Scientist: The target is an intracellular sulfur oxidation protein of the DsrE/DsrF family, from Acidobacteriota: MTRRNWMLSLCTSLLIPAGLLAQTAAPAAAPTIPANRILIHVYSDKPADWQGAVTKANDYMSSAKPGTTLVEILATGDGLKLVDKDNPMQAEVMGSLNKDVSFVACHASMKTHNMGIEQLHSGVGTVPSGGKEMAQRKAEGWTMLEDKTPAAK

The starting design is a 67-residue minibinder: EFLSDEELLRIFENSPDPEEEYRRLRRAMVQYMMRHHGDGDDDNYRAWHMRRDIERVYDEFQERLQR

Where does it sit?

Colleague: Its second and third helices lie across target strands that include S102, V104 and G125 to V127. Beside these runs the target's I117 to V124 segment, which offers backbone hydrogen bonds, while a target helix presents the charged E133, R137 and E140. The structures are modeled, so every effect on binding is a prediction rather than a measurement.

Scientist: What does Y22F, in the binder's second helix, do in the first round?

Colleague: It scores far above the start and becomes the reference, the design that new substitutions build on. Tyrosine rests against target G67, whereas phenylalanine meets target L70. Removing the hydroxyl probably lets the ring settle against a more hydrophobic partner. Binder D41 also gains contact with target I117, while binder E19 leaves target P66.

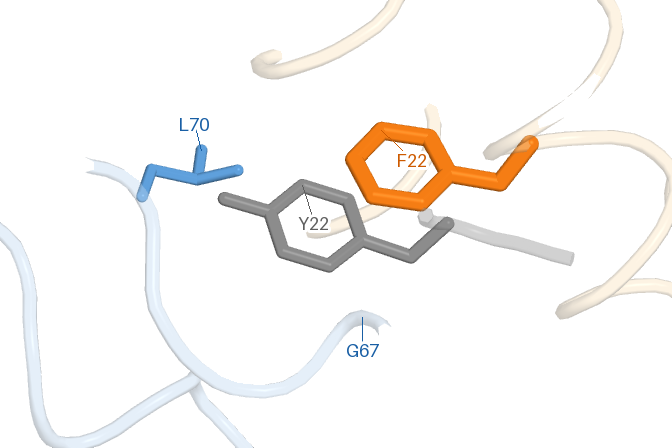
Y22F near target G67 and L70, with the old side chain gray, the new one orange and target residues blue. Here and below, any dashes link polar atoms that lie close in one sampled model; the text follows the consensus of the predictions, so the two can differ.

Scientist: With F22 in place, what about N44L in the third helix?

Colleague: The predicted effect is strongly negative. Asparagine hydrogen bonds to the backbone of target V124 and T126, and to the T126 side chain. Leucine is similar in size but cannot make those bonds, and keeps only the contact with target I117. The binder shifts, and its R52 loses a hydrogen bond to target Q136.

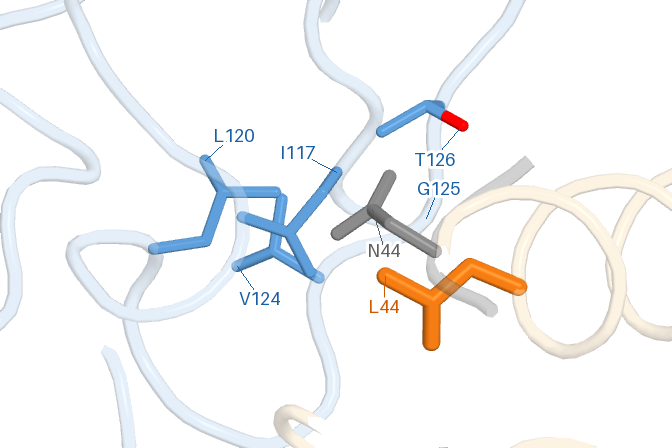
N44L beside target I117, V124, G125 and T126.

Scientist: And W48V together with R52L, further along that helix?

Colleague: That pair is predicted to impair binding severely. In the reference, binder W48 spreads over target E72, S102, V104, G125 and V127, and binder R52 forms salt bridges with target E133 and E140. The variant cannot be placed reliably. Losing either the broad ring or the charge could be responsible.

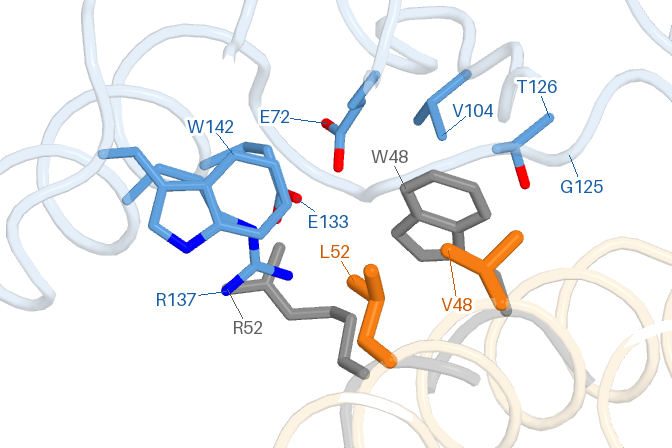
W48V and R52L with target E72, V104, G125, E133 and R137.

Scientist: How does W48R fare alone?

Colleague: It scores far below the reference, and its position on the target is uncertain. Arginine is long, but a flexible, charged chain is presumably a poor replacement for a flat indole lying across the strands.

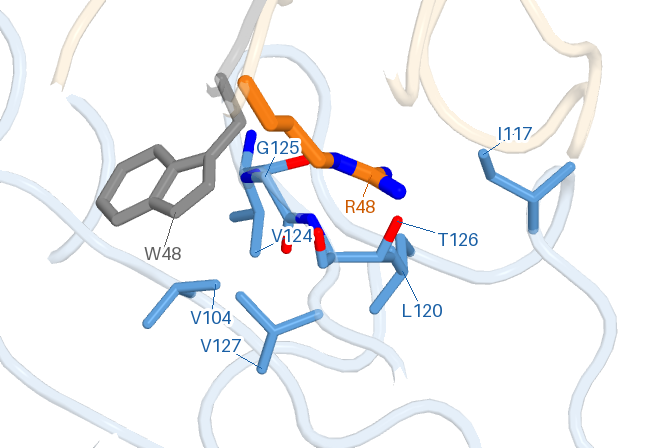
W48R, overlaid on the reference pose, near target V104, G125 and V127.

Scientist: What about F22L with R67M, at the binder's C-terminus?

Colleague: This one is inferior by the score. Leucine gives up target L70 and only grazes target G67, while methionine loses the arginine's faint contact with target L21. The binder shifts, and new hydrogen bonds to target D100 and H107 do not make up the difference. The missing ring is the likelier cause, though this round does not isolate it.

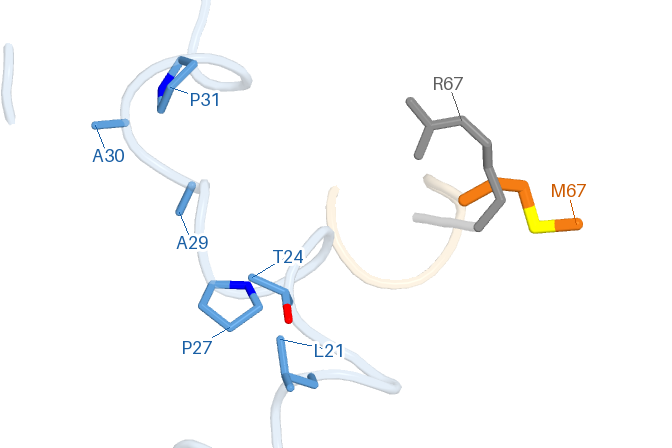
R67M with target L21, T24 and P27.

Scientist: Suppose R27A in the second helix comes with H37A in the following loop?

Colleague: Together they are predicted to be very harmful, and no dependable binding arrangement emerges. Binder H37 normally nestles against target E118 and S122 and hydrogen bonds to the L120 backbone, while binder R27 only brushes target D100 in this reference. That suggests histidine is the larger loss, but either could contribute.

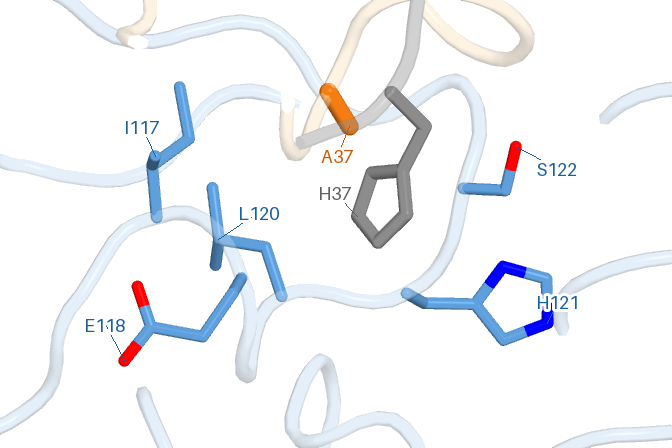
H37A, overlaid on the reference pose, beside target E118, L120 and S122.

Scientist: And E63S with Q66Y, at the end of the third helix?

Colleague: They are predicted to be harmless but no real help, so the reference stays. Neither glutamate nor serine at binder position 63 holds a steady contact, and both residues at 66 merely skim target P31. There seems to be little here to disturb.

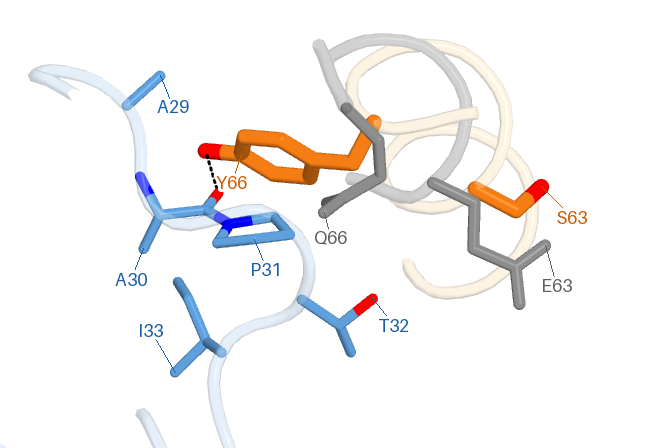
E63S and Q66Y near target P31, T32 and I33.

Scientist: What happens when D41H, early in the third helix, accompanies W48R?

Colleague: The variant is far inferior by the score, with no trustworthy placement. It replaces both the aspartate lying against target I117 and the tryptophan covering the strands. W48R alone already carries a large penalty, so this says little about histidine at 41.

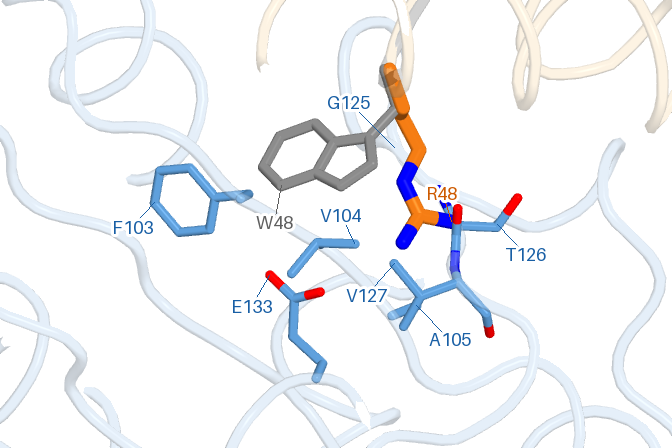
W48R, overlaid on the reference pose, among target V104, G125, V127 and E133.

Scientist: How about H49Q and M50Q, in the middle of that helix?

Colleague: The pair is predicted to improve binding, and both join F22 in the new reference. Neither position touches the target steadily, before or after. Elsewhere, binder D41 trades its contact with target I117 for a hydrogen bond to target H107. The effect may be indirect, since the contacts do not clearly explain it, and neither glutamine can take sole credit.

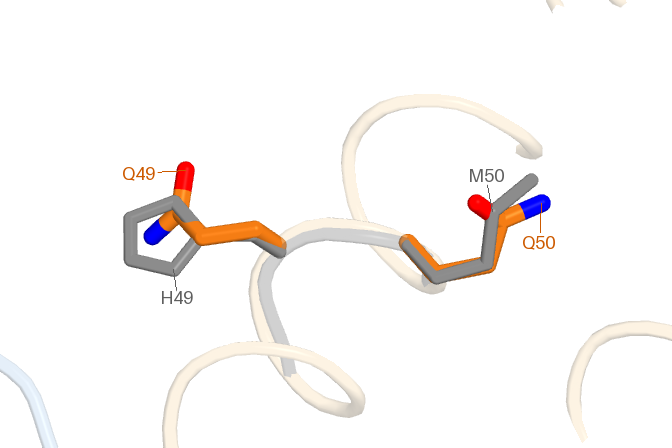
H49Q and M50Q, with no target residue close enough to be drawn.

Scientist: On that background, what do R27H and E63N do?

Colleague: They score below the reference. Binder R27 now has a salt bridge to target D100 and a hydrogen bond to the target N98 backbone. The shorter, mostly neutral histidine manages only a hydrogen bond to D100, which may explain the drop. However, position 63 also loses its light touch on target I33, and binder E19 lets go of target G67.

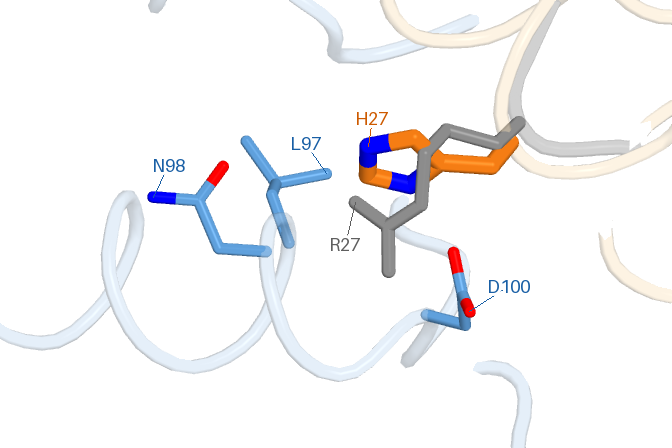
R27H beside target L97, N98 and D100.

Scientist: What does the round with N44H show?

Colleague: It is predicted to impair binding. Histidine is polar, yet like leucine it keeps only target I117 and makes none of the hydrogen bonds to target V124 and T126. The site seems to need the particular reach and geometry of the asparagine amide.

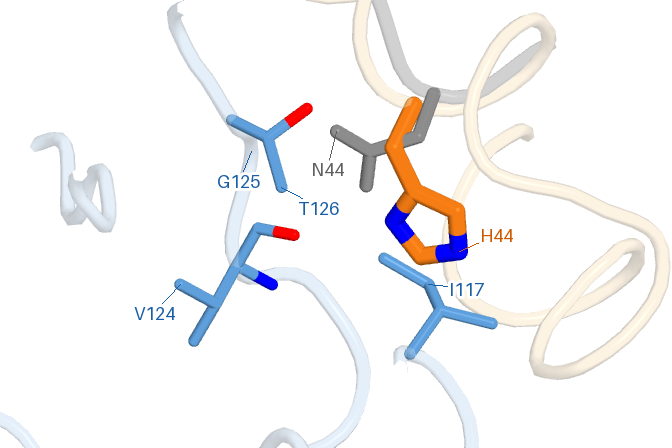
N44H with target I117, V124, G125 and T126.

Scientist: And Y45V, next door?

Colleague: The predicted effect is negative. Tyrosine lies against target P128, whereas valine just reaches target T126. Aromatic rings pair well with proline, and a small branched side chain probably cannot span the gap. Binder R27 also loses its bond to target N98.

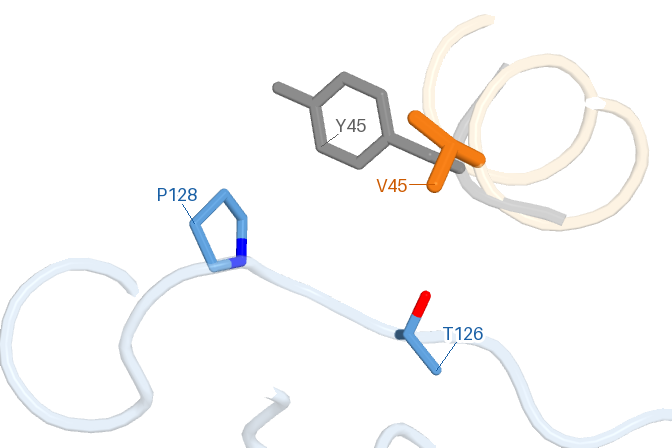
Y45V near target T126 and P128.

Scientist: Back in the loop, what about H37R?

Colleague: It scores far below the reference. Arginine preserves the hydrogen bond to the target L120 backbone and the contact with S122, but loses target E118, and the bond from binder R27 to target N98 goes too. The L120 bond is apparently not enough, and the compact ring's fit may matter as well.

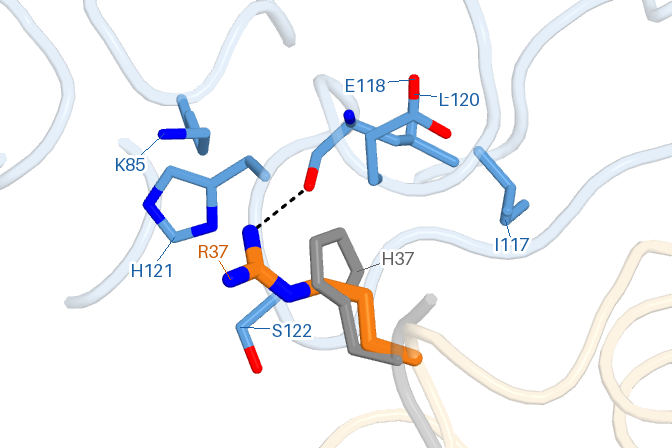
H37R near target E118, L120 and S122, with the old binder overlaid on the new pose.

Scientist: How does R26K, in the second helix, do alongside N44L?

Colleague: The combination is predicted to be very harmful and yields no reliable complex. Binder R26 hydrogen bonds to target S102 in the reference, and binder N44 to target V124 and T126. Given its earlier result, N44L could account for the drop, leaving the effect of lysine unknown.

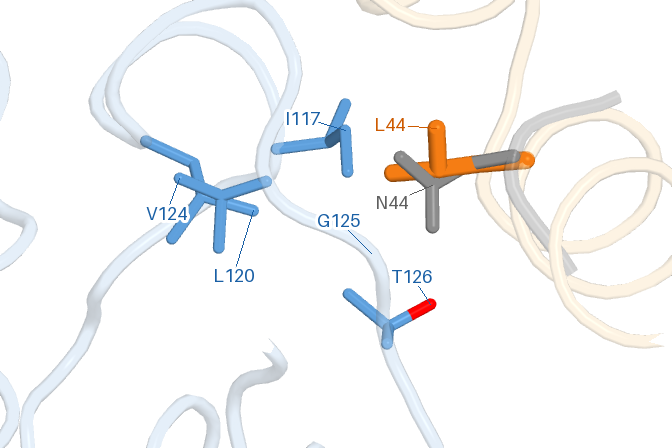
N44L, overlaid on the reference pose, beside target I117, V124 and T126.

Scientist: What about M34W, late in the second helix, with H37K?

Colleague: That design is far inferior by the score. Methionine fits against target M94, S122 and G123, while the bulkier tryptophan touches only S122. Lysine reaches target I117 but loses all the histidine's contacts. Both substitutions plausibly loosen the fit around the same target loop.

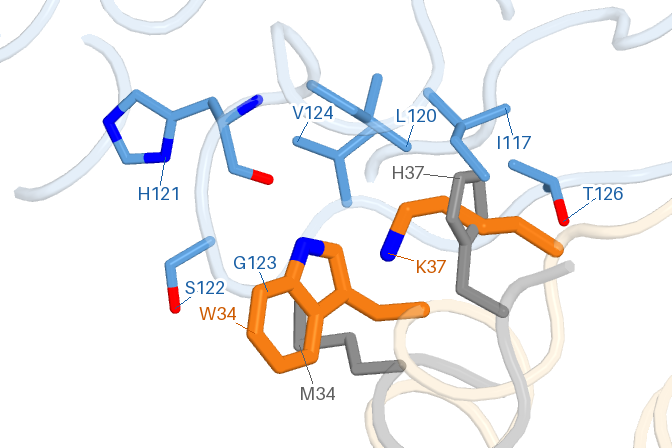
M34W and H37K near target I117, L120, S122 and G123, with the old binder overlaid on the new pose.

Scientist: And E63L by itself?

Colleague: It scores about level with the reference and is not carried forward. Leucine settles against target I33, which glutamate only grazes, but this hydrophobic contact at the rim appears to add little.

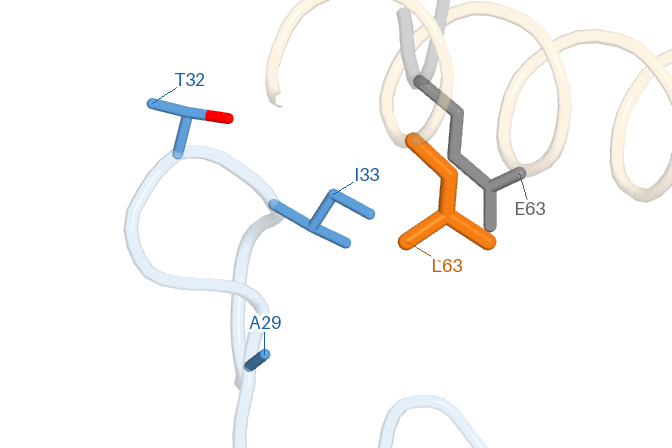
E63L with target A29, T32 and I33.

Scientist: What comes of pairing R27H with M34H?

Colleague: The predicted effect is large and negative. Binder H27 hardly reaches target N98 and D100, so the hydrogen bond and salt bridge are gone. Binder H34 retains target M94 and S122, even adding a hydrogen bond to S122, but loses G123. Binder E19 also loses its bond to target G67. Long, flexible side chains may suit both positions better, though their shares cannot be separated.

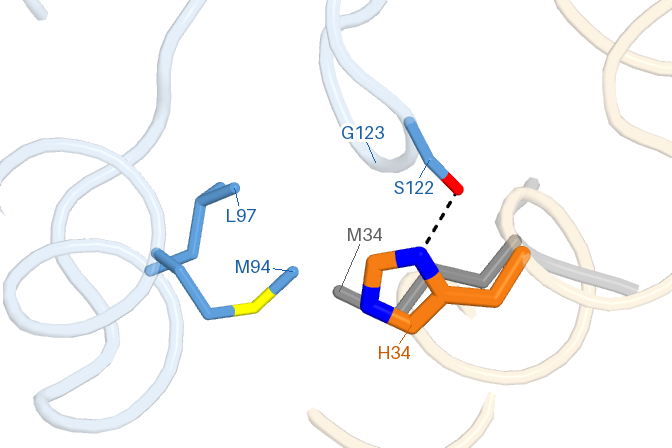
M34H among target M94, L97, S122 and G123.

Scientist: How about Y58L and E63R in the third helix?

Colleague: They are predicted to impair binding greatly, which their own contacts do not explain. Only glancing touches on target G67 and I33 disappear. Elsewhere, binder E19 and R27 lose hydrogen bonds to the target backbone, and binder R52 parts from target R137. The tyrosine might support the binder's fold, or the charge reversal might be unfavorable.

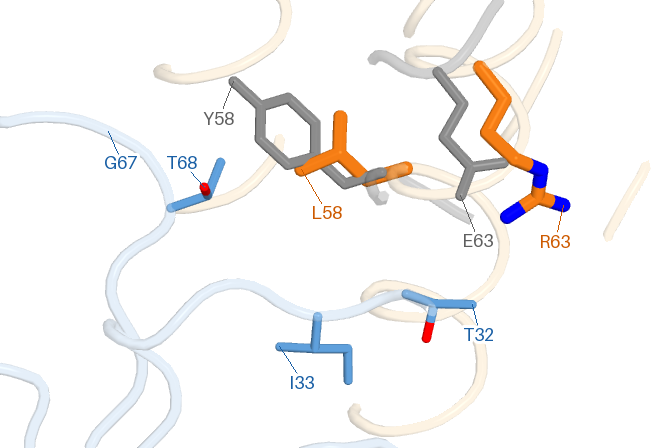
Y58L and E63R near target T32, I33, G67 and T68.

Scientist: And H37P with D41A?

Colleague: The pair scores far below the reference. Proline makes no lasting target contact and may distort the loop, while alanine cannot form the aspartate's hydrogen bond to target H107. Added packing by binder M33 on target G125, and by binder R52 on target Q136, does not compensate.

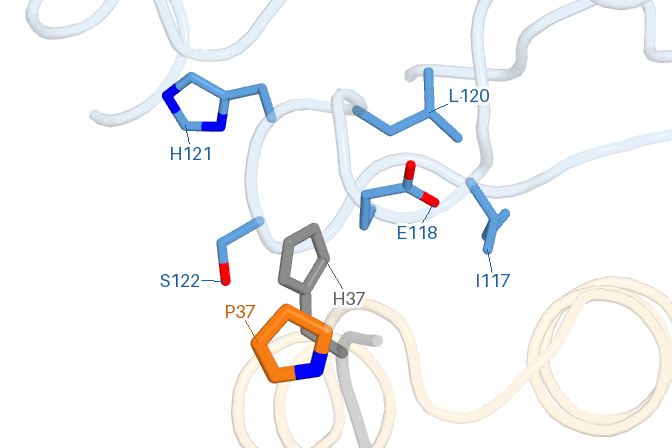
H37P beside target E118, L120 and S122.

Scientist: Which design comes out best overall?

Colleague: The one carrying Y22F, H49Q and M50Q, which scores far above the start and has a confidently predicted interface: EFLSDEELLRIFENSPDPEEEFRRLRRAMVQYMMRHHGDGDDDNYRAWQQRRDIERVYDEFQERLQR

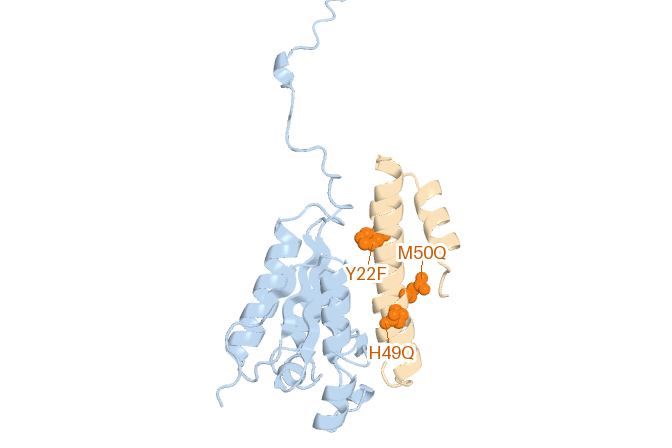
The whole final complex, with the target pale blue, the binder pale orange and side chains that differ from the start as orange spheres.

Scientist: So what does this target want from a binder?

Colleague: The predictions favor a broad aromatic at binder position 48 over the target strands, asparagine at 44 bonding to target V124 and T126, and histidine at 37 against target E118, L120 and S122. They also favor phenylalanine at 22 against target L70 and tyrosine at 45 against target P128. Single substitutions support each of these.

Paired substitutions suggest, less firmly, keeping the binder's flexible M34, its R27 opposite target D100, its D41 near target H107, its Y58 and the glutamines at 49 and 50. The modeled interface also matches charges, pairing binder R52 with target E133 and E140, binder E55 with target R137, and binder D59 with target R37, though none is tested alone.

The predictions argue against replacing the rings at binder 37 and 48 with long cationic chains, shrinking the interface aromatics, or giving up hydrogen bonds to the target backbone. Binder positions 63 and 66 tolerate some change, but extra packing at that edge brings no predicted gain.